The target was a SarA/Rot family transcriptional regulator from Mammaliicoccus sciuri.

Target sequence: MTEYKNELLKLNYLNFQVKKILKKNCALNIYHLKILKFINDNQKRRKYTALDFKEVLRINQTMLTHVISYLHDLNYYKKERLKQDERKIIVIVETRHKTKISQLINQIEIDFQHNLNEISTDLNTDYFVDYAIEINRVMSDIHFNINHQYKMNIDQFMILLFIEMSHNGCRTLEDIKDQFGWDLVKNQ

Starting nanobody, numbered sequentially: QVQLQESGGGLVQAGGSLRLSCAASGTDFSDSFMGWYRQAPGKEREFVAAIGWSGSTVYADSVKGRFTISRDNAKNTVYLQMNSLKPEDTAVYYCAVIGFSFRSVSGVAYWGQGTQVTVSS

Backbone model:
């Protein structure tokens, strides 16, 4: 039981660090990374539909449109809109876009590997971007289950778990900030 | 056209050191991810180290702490300093321009001709 709870806290912390690195170093979120990694893994493919990306991301249409447009505005690909609606967007990835995407994915891979020195020595992987995406997927599934079963968000659950695992049932606000990287000025 | 010329290979005693060089031409070197790969007899070519255009580095676990990759953008040259060499390091070492992935051989865009490194006991 204690080992399983420690693993969950470690996964949550790793997921937070992944998001922090993406935002700080690249001005990207996890959904942007998932799209760019999907494109980078498909080097021979030039055209994608919004549906292809919806299957990868599992998000609502409004969020998908914002994500696709953000990456377009950063010149990672071209975008053509079918006259019907936003769900008929065609993404076109030319050779120059593939180069830009590959360079970014390679840099993110290095950035993620460097942060392992601060998180855990037990992650035996050569593919840190793939691992980070998988951790995000696992944590998203856990979040859904916690919300469904306990009617609380993942952050509330993880704080309670962190406190429960202390020997005296007590954690300082600074301990919580250090573990989760939160700004404790917020009302949560 | 992209050309990569490795040098610095040779025979060395276990525990010794060797420095490989790779001169690059025909590419935007300052914008390139560069790498070193190696192929031991009877084995698949494998990743050794990579360096990004900003100087960020990454190493295979088998060489961490022993090998150092570096670059000199003014000379369009990438280096591999190999210390504490082991017989298991015996291989042909290839310089590479990295394409879509440094972890996969198929992700390499251009290969050098290779230079032999032999580590004797």
């Amino acid at each position: 039981m204690t080992e399983y709870k420690n693993e969950l806290l470690k996964l949550n912390y790793l997921n937070f660090q992944v998001k922090k690195i993406l935002k700080k170093n690249c001005a990207l979120n996890i959904y942007h990374l998932k799209i760019l990694k999907f494109i980078n893994d498909n080097q021979k493919r030039r055209k994608y539909t919004a549906l292809d990306f919806k299957e990868v991301l599992r998000i609502n249409q409004t969020m998908l449109t914002h994500v696709i447009s953000y990456l377009h505005d950063l010149n990672y690909y071209k975008k053509e809109r079918l006259k019907q609606d936003e769900r008929k967007i065609i993404v076109i990835v030319e050779t120059r876009h593939k180069t830009k995407i590959s360079q970014l994915i390679n840099q993110i891979e290095i950035d993620f590997q460097h942060n392992l020195n601060e998180i855990s020595t037990d992650l035996n992987t050569d593919y840190f971007v793939d691992y980070a995406i998988e951790i995000n997927r696992v944590m998203s599934d856990i979040h859904f289950n916690i919300n469904h079963q306990y009617k609380m968000n993942i952050d509330q659950f993880m704080i309670l778990l962190f406190i429960e695992m202390s020997h005296n049932g007590c954690r300082t606000l600074e301990d919580i900030k250090d573990q989760f990287g939160w700004d404790l000025v917020k009302n949560q | 056209q992209v050309q990569l010329q490795e040098s610095g290979g040779g025979l060395v005693q276990a525990g010794g050191s060797l420095r490989l060089s790779c001169a690059a031409s025909g590419t935007d070197f300052s914008d390139s991810f560069m790498g070193w790969y190696r192929q031991a007899p009877g084995k698949e070519r494998e990743f050794v180290a990579a360096i990004g255009w900003s100087g960020s580095t990454v190493y295979a676990d088998s060489v961490k702490g022993r090998f150092t990759i570096s670059r000199d953008n003014a000379k369009n040259t990438v280096y591999l300093q190999m210390n504490s060499l082991k017989p298991e390091d015996t291989a042909v070492y290839y310089c590479a321009v990295i394409g879509f992935s440094f972890r996969s051989v198929s992700g390499v865009a251009y290969w050098g001709q290779g230079t032999q490194v032999t580590v004797s006991s």

Every structure and binding verdict here is a computed prediction, not a measurement.

## Design 1

With F33Y, predicted binding dropped sharply. The binder's Phe33, in CDR1, had rested against target Asn106, Gln107 and Ile110. The tyrosine variant could not be placed reliably, so it is only an inference that the extra hydroxyl crowded this helical surface.

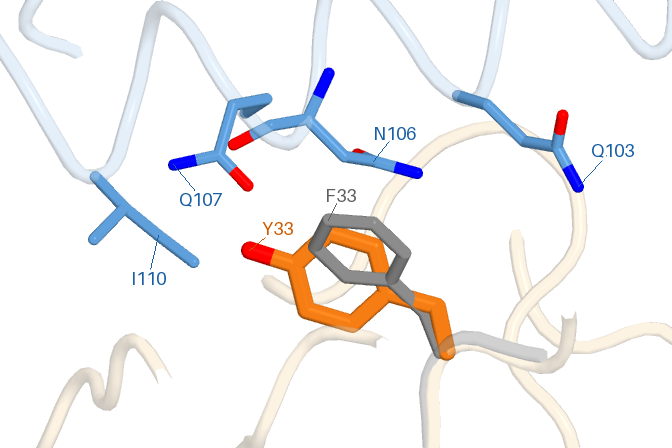
F33Y laid onto the earlier pose near Asn106, Gln107 and Ile110, with the old side chain gray, the new one orange and target residues blue. Only one of the repeated predictions is pictured each time, with dashes for its possible hydrogen bonds; the text counts only contacts that most of the models share.

## Design 2

There was reason to expect that T57L with F100L made binding much weaker. Thr57 in CDR2 had a backbone hydrogen bond to target His114, while Phe100 in CDR3 had one to target Asn40 and leaned on Gln43. Without a dependable pose, neither leucine could be singled out.

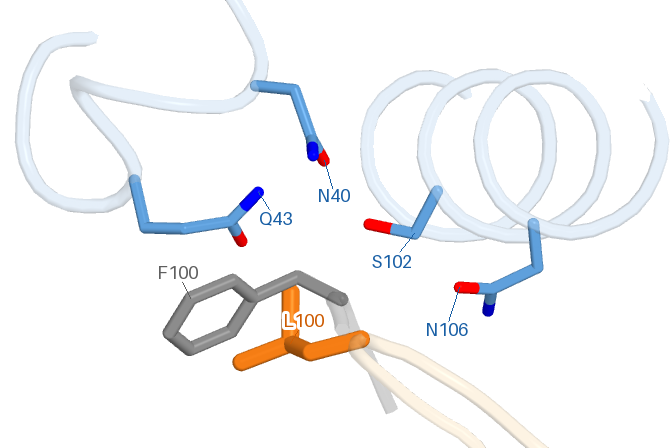
F100L with target Asn40, Gln43, Ser102 and Asn106.

## Design 3

Here F33V with W53F raised predicted binding, and this became the incumbent. Val33 kept target Asn106 and Gln107, let go of Ile110 and gained a backbone hydrogen bond to Gln103. In CDR2, Trp53 had touched only Gln103, whereas Phe53 also lay against Gln107 and made a backbone bond to it.

The binder's Ser54 and Ser56 gained hydrogen bonds to target Asp111, though some bonds elsewhere were lost. The two smaller side chains may together have let the loops settle better against the helix.

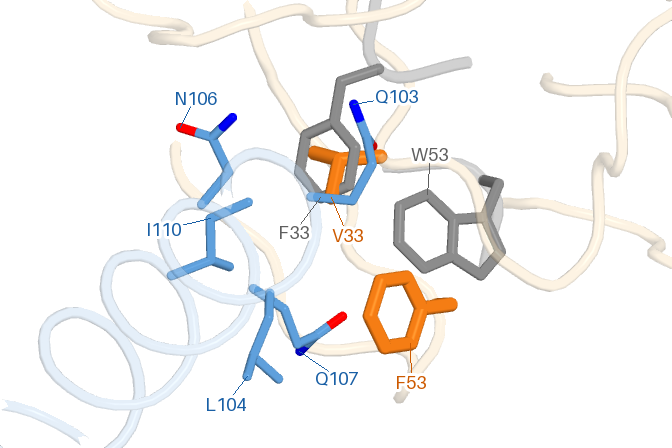
F33V and W53F with target Gln103, Asn106, Gln107 and Ile110.

## Design 4

In the model, T57V with F102I appeared neutral. Thr57 now only grazed the target, and Val57 restored the backbone bond to His114. In CDR3, Ile102 covered target Glu109 and Ile110 as Phe102 had, suggesting that this patch accepted a nonaromatic hydrophobe.

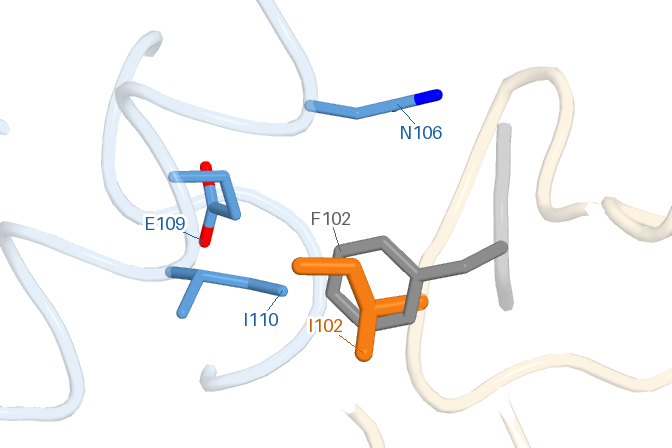
F102I with target Asn106, Glu109 and Ile110.

## Design 5

According to the prediction, the S32M and R103W variant bound about as well as the incumbent. Met32 in CDR1 made fuller contact with target Gln103 than serine had. In CDR3, Trp103 gave up arginine's salt bridge to target Asp126 and hydrogen bond to Gln113, but lay against both and bonded to the Asp126 backbone. The new contacts may have offset the lost charge pair.

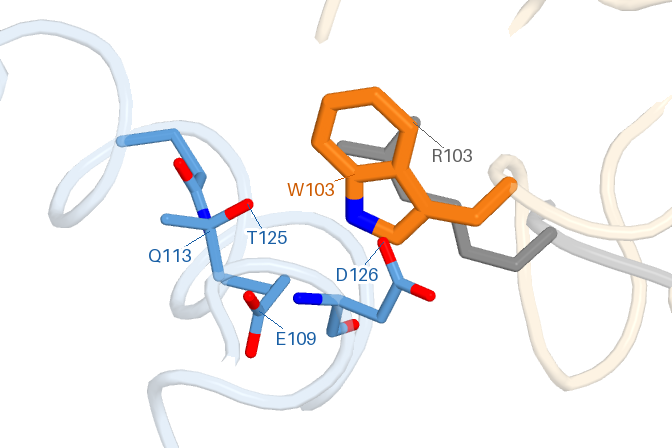
R103W with target Glu109, Gln113 and Asp126.

## Design 6

For T57I with F100M, the predicted verdict was neutral. Ile57 regained the backbone bond to target His114, and flexible Met100 settled against target Gln43, which Phe100 only brushed in the incumbent. Neither contact brought a net gain.

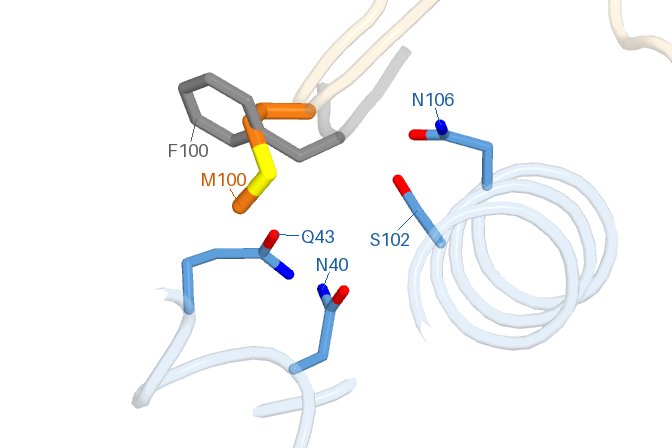
F100M with target Asn40, Gln43, Ser102 and Asn106.

## Design 7

Given I51T, predicted binding stayed level. Both side chains at this CDR2 position made only marginal contact with target Ile110, so the more polar threonine probably had little to disturb.

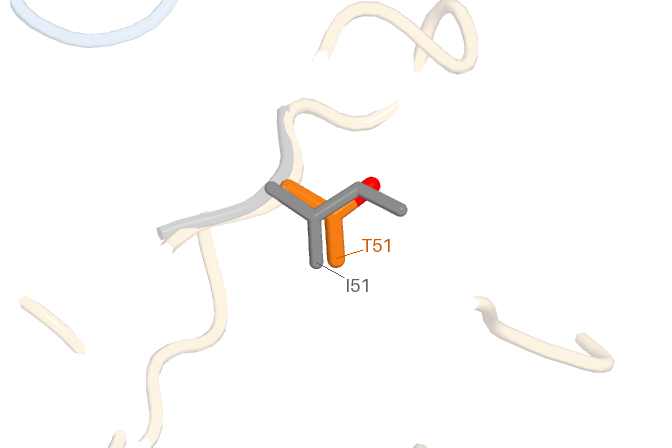
I51T, with no target residue close enough to draw.

## Design 8

V33F with F102L was expected to make binding far weaker. Val33 had sat against target Asn106 and Gln107, and Phe102 against Glu109 and Ile110, but the variant's placement was too uncertain to read. The result fit a preference for valine at 33, although the starting design had accommodated Phe33 and Leu102 could also have been responsible.

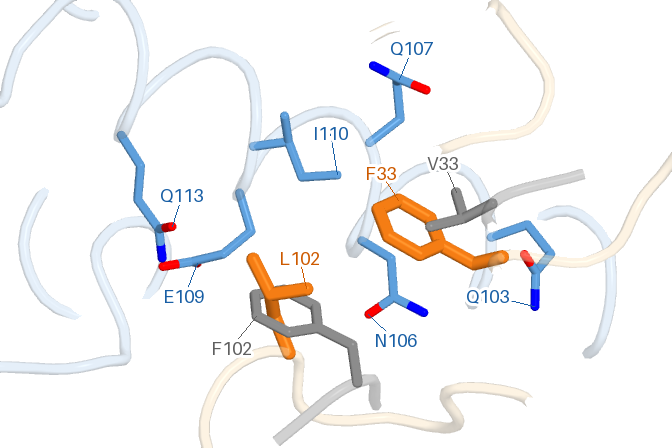
V33F and F102L with target Asn106, Gln107, Glu109 and Ile110.

## Design 9

Here S54N with T57Q kept predicted binding steady. Asn54 preserved serine's hydrogen bonds to target Gln107 and Asp111 and added contact with Gln107, while the binder's Ser56 lost its close fit against Asp111. Gln57 stayed as peripheral as threonine. Either small polar residue seemed to suit position 54.

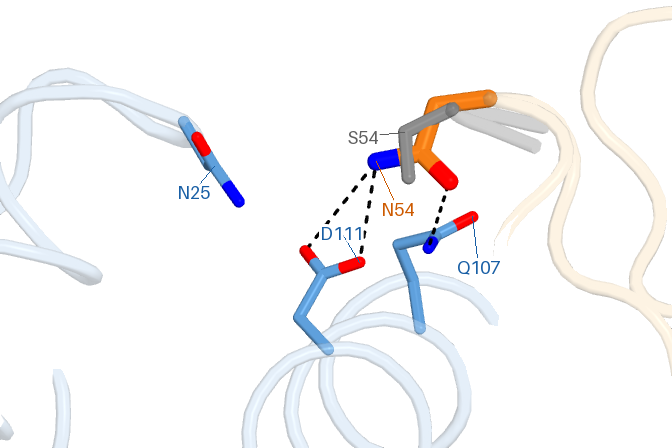
S54N with target Asn25, Gln107 and Asp111.

## Design 10

As modelled, F53Y with S56G appeared neutral. Tyr53 reproduced phenylalanine's contacts with target Gln103 and Gln107. Gly56 gave up serine's hydrogen bond to target Asp111 and most contact with Ile110 and His114, suggesting that these were dispensable.

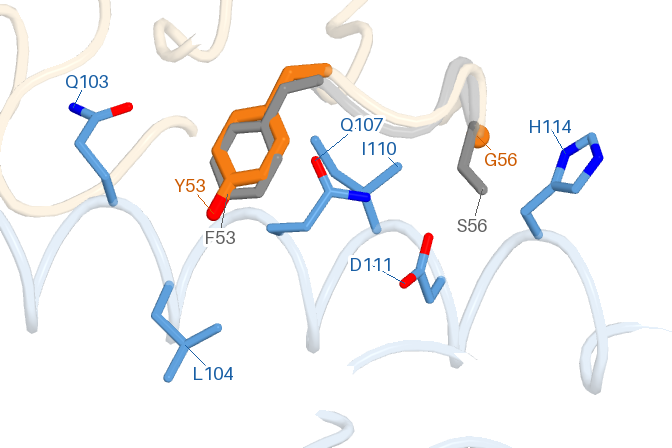
F53Y and S56G with target Gln103, Gln107, Ile110, Asp111 and His114.

## Design 11

The G99L variant was predicted to bind much like the incumbent. In CDR3, glycine's backbone bond to target Asn106 gave way to leucine resting against Ser102 and Gln103. Other binder residues gained contacts too, so there seemed to be room for a side chain, but no net benefit.

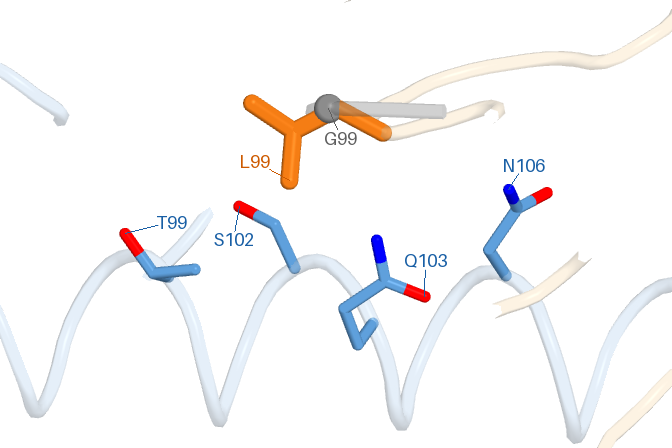
G99L with target Ser102, Gln103 and Asn106.

## Design 12

For I98A, the predicted verdict was favorable, making this the incumbent. Like isoleucine, Ala98 in CDR3 hydrogen-bonded to target Gln103 through its backbone. The binder's Phe102 gained a backbone bond to Asn106, while Ser54 lost bonds to Gln107 and Asp111. This lone change earned the credit, perhaps because less bulk let CDR3 sit better on the helix.

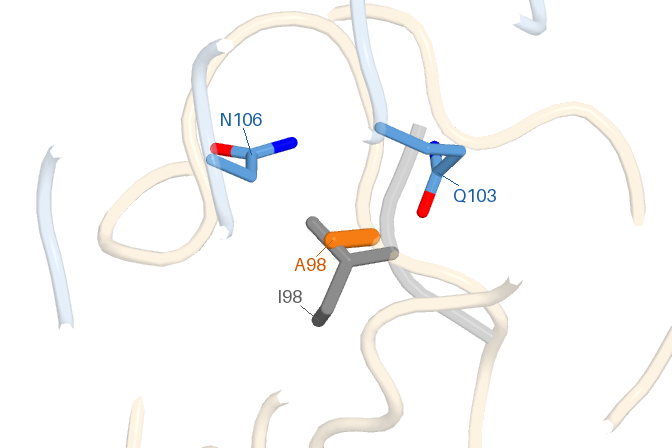
I98A with target Gln103 and Asn106.

## Design 13

With S32N and S101G, predicted binding held level. Asn32 only skimmed target Gln103, as serine had. Gly101 in CDR3 gained a backbone bond to target Asn106, but neighboring Phe102 lost its own, which looked like an even exchange. The binder's Ser54 recovered its lost bonds without an overall gain.

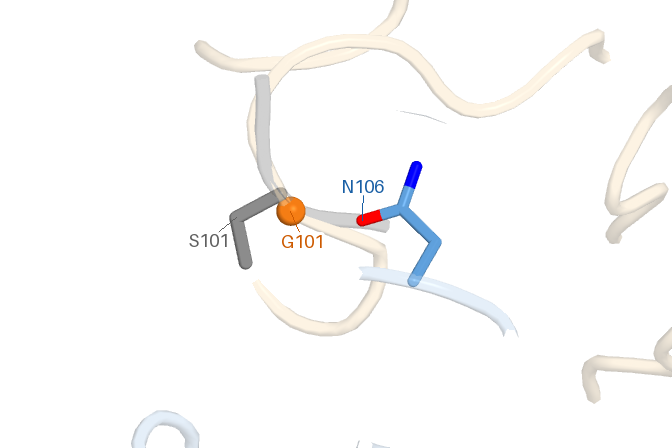
S101G with target Asn106.

## Design 14

There was reason to expect that S32N with T57A made binding stronger, and both were carried forward. Before and after, position 32 only grazed target Gln103, and position 57 only grazed Ile110 and His114. The binder's Arg103 gained a bond to the target's Asp126 backbone, while Ser54 and Ser56 each lost a hydrogen bond. These contacts did not explain the gain, and T57A was never tested alone.

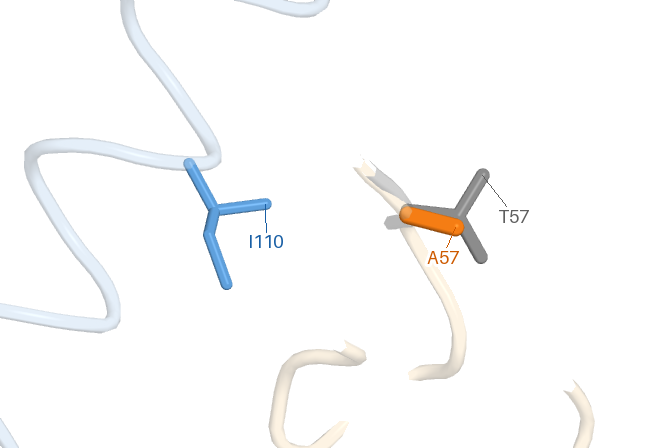
T57A with target Ile110.

## Design 15

Here V33A with F53Y lowered predicted binding. Ala33 kept the backbone bond to target Gln103 but lost valine's contacts with Asn106, Gln107 and Ile110. Tyr53 held Gln107 but lost Gln103. Since Tyr53 had been tolerated in design 10, an alanine too short to reach the helix was the likelier cause, though this was not isolated.

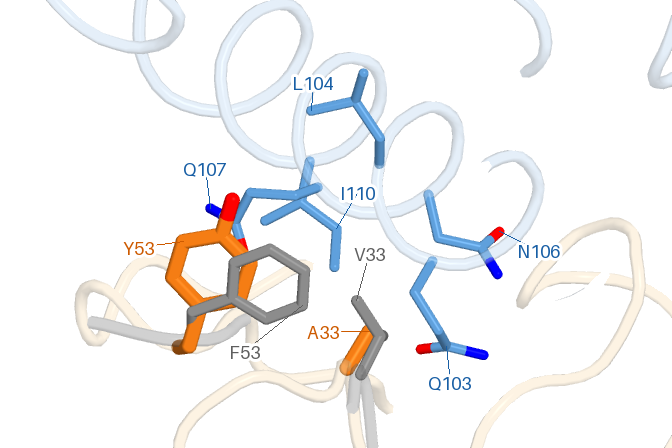
V33A and F53Y with target Gln103, Asn106, Gln107 and Ile110.

## Design 16

In the model, N32Q with V58H appeared to compromise binding. Gln32 remained marginal to target Gln103, like asparagine. In CDR2, Val58 had touched target Ile110 and Gln113, whereas the more polar His58 kept only Gln113. Losing a hydrophobic partner for Ile110 was a plausible cause.

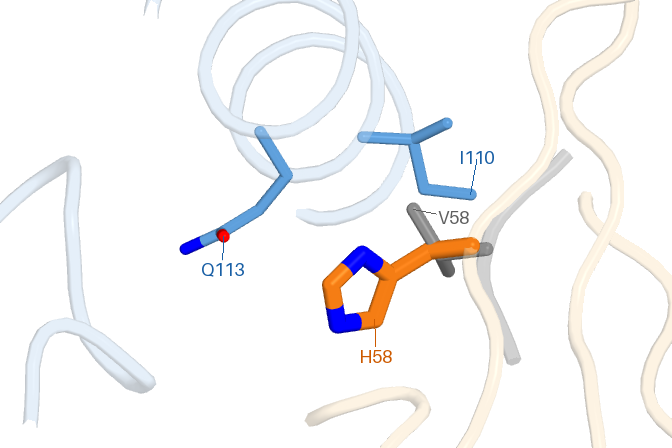
V58H with target Ile110 and Gln113.

## Design 17

According to the prediction, the A98P and F100D variant bound worse than the incumbent. Pro98 retained the backbone bond to target Gln103. Asp100 stayed against target Gln43 and bonded to it and Ser102, but lost Phe100's backbone bond to Asn40. The binder's Val58 and Arg103 also each lost a contact. Either proline's rigidity or the cost of stripping water from aspartate could have contributed.

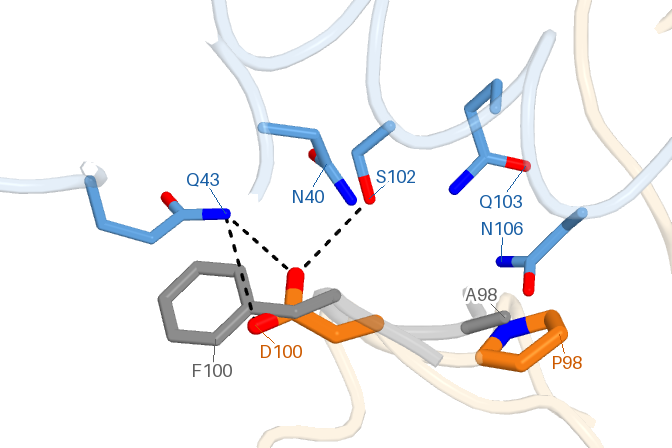
A98P and F100D with target Asn40, Gln43, Ser102 and Gln103.

## What the predictions favor

Design 14 was the best overall, combining S32N, F33V, W53F, T57A and I98A. It was predicted to bind far better than the start, with a confidently modelled interface.

Final sequence: QVQLQESGGGLVQAGGSLRLSCAASGTDFSDNVMGWYRQAPGKEREFVAAIGFSGSAVYADSVKGRFTISRDNAKNTVYLQMNSLKPEDTAVYYCAVAGFSFRSVSGVAYWGQGTQVTVSS

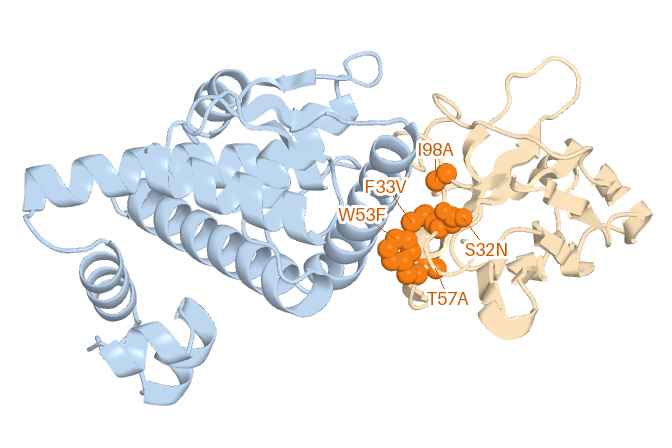
The final complex, with the target pale blue, the binder pale orange and side chains that differ from the start as orange spheres.

The predictions favored compact hydrophobic side chains along the target helix from Gln103 to His114, supported by backbone hydrogen bonds to Gln103, Asn106 and Gln107. On the binder, that meant valine at 33, phenylalanine at 53, alanine at 98, and hydrophobes at 58 and 102 covering target Ile110. At the edges, Phe100 met target Asn40 and Gln43, and Arg103 paired with Asp126, although earlier variants had tolerated methionine and tryptophan, respectively. Binder positions 32, 51, 54, 56 and 57 accepted some variety.

The clearest change to avoid was tyrosine at 33. Phenylalanine or alanine in place of Val33, histidine at 58, proline at 98, aspartate at 100 and leucine at 57, 100 or 102 were also suspect, but each lost ground only as part of a pair. Extra contacts alone often left predicted binding unchanged, while every gain included a smaller side chain.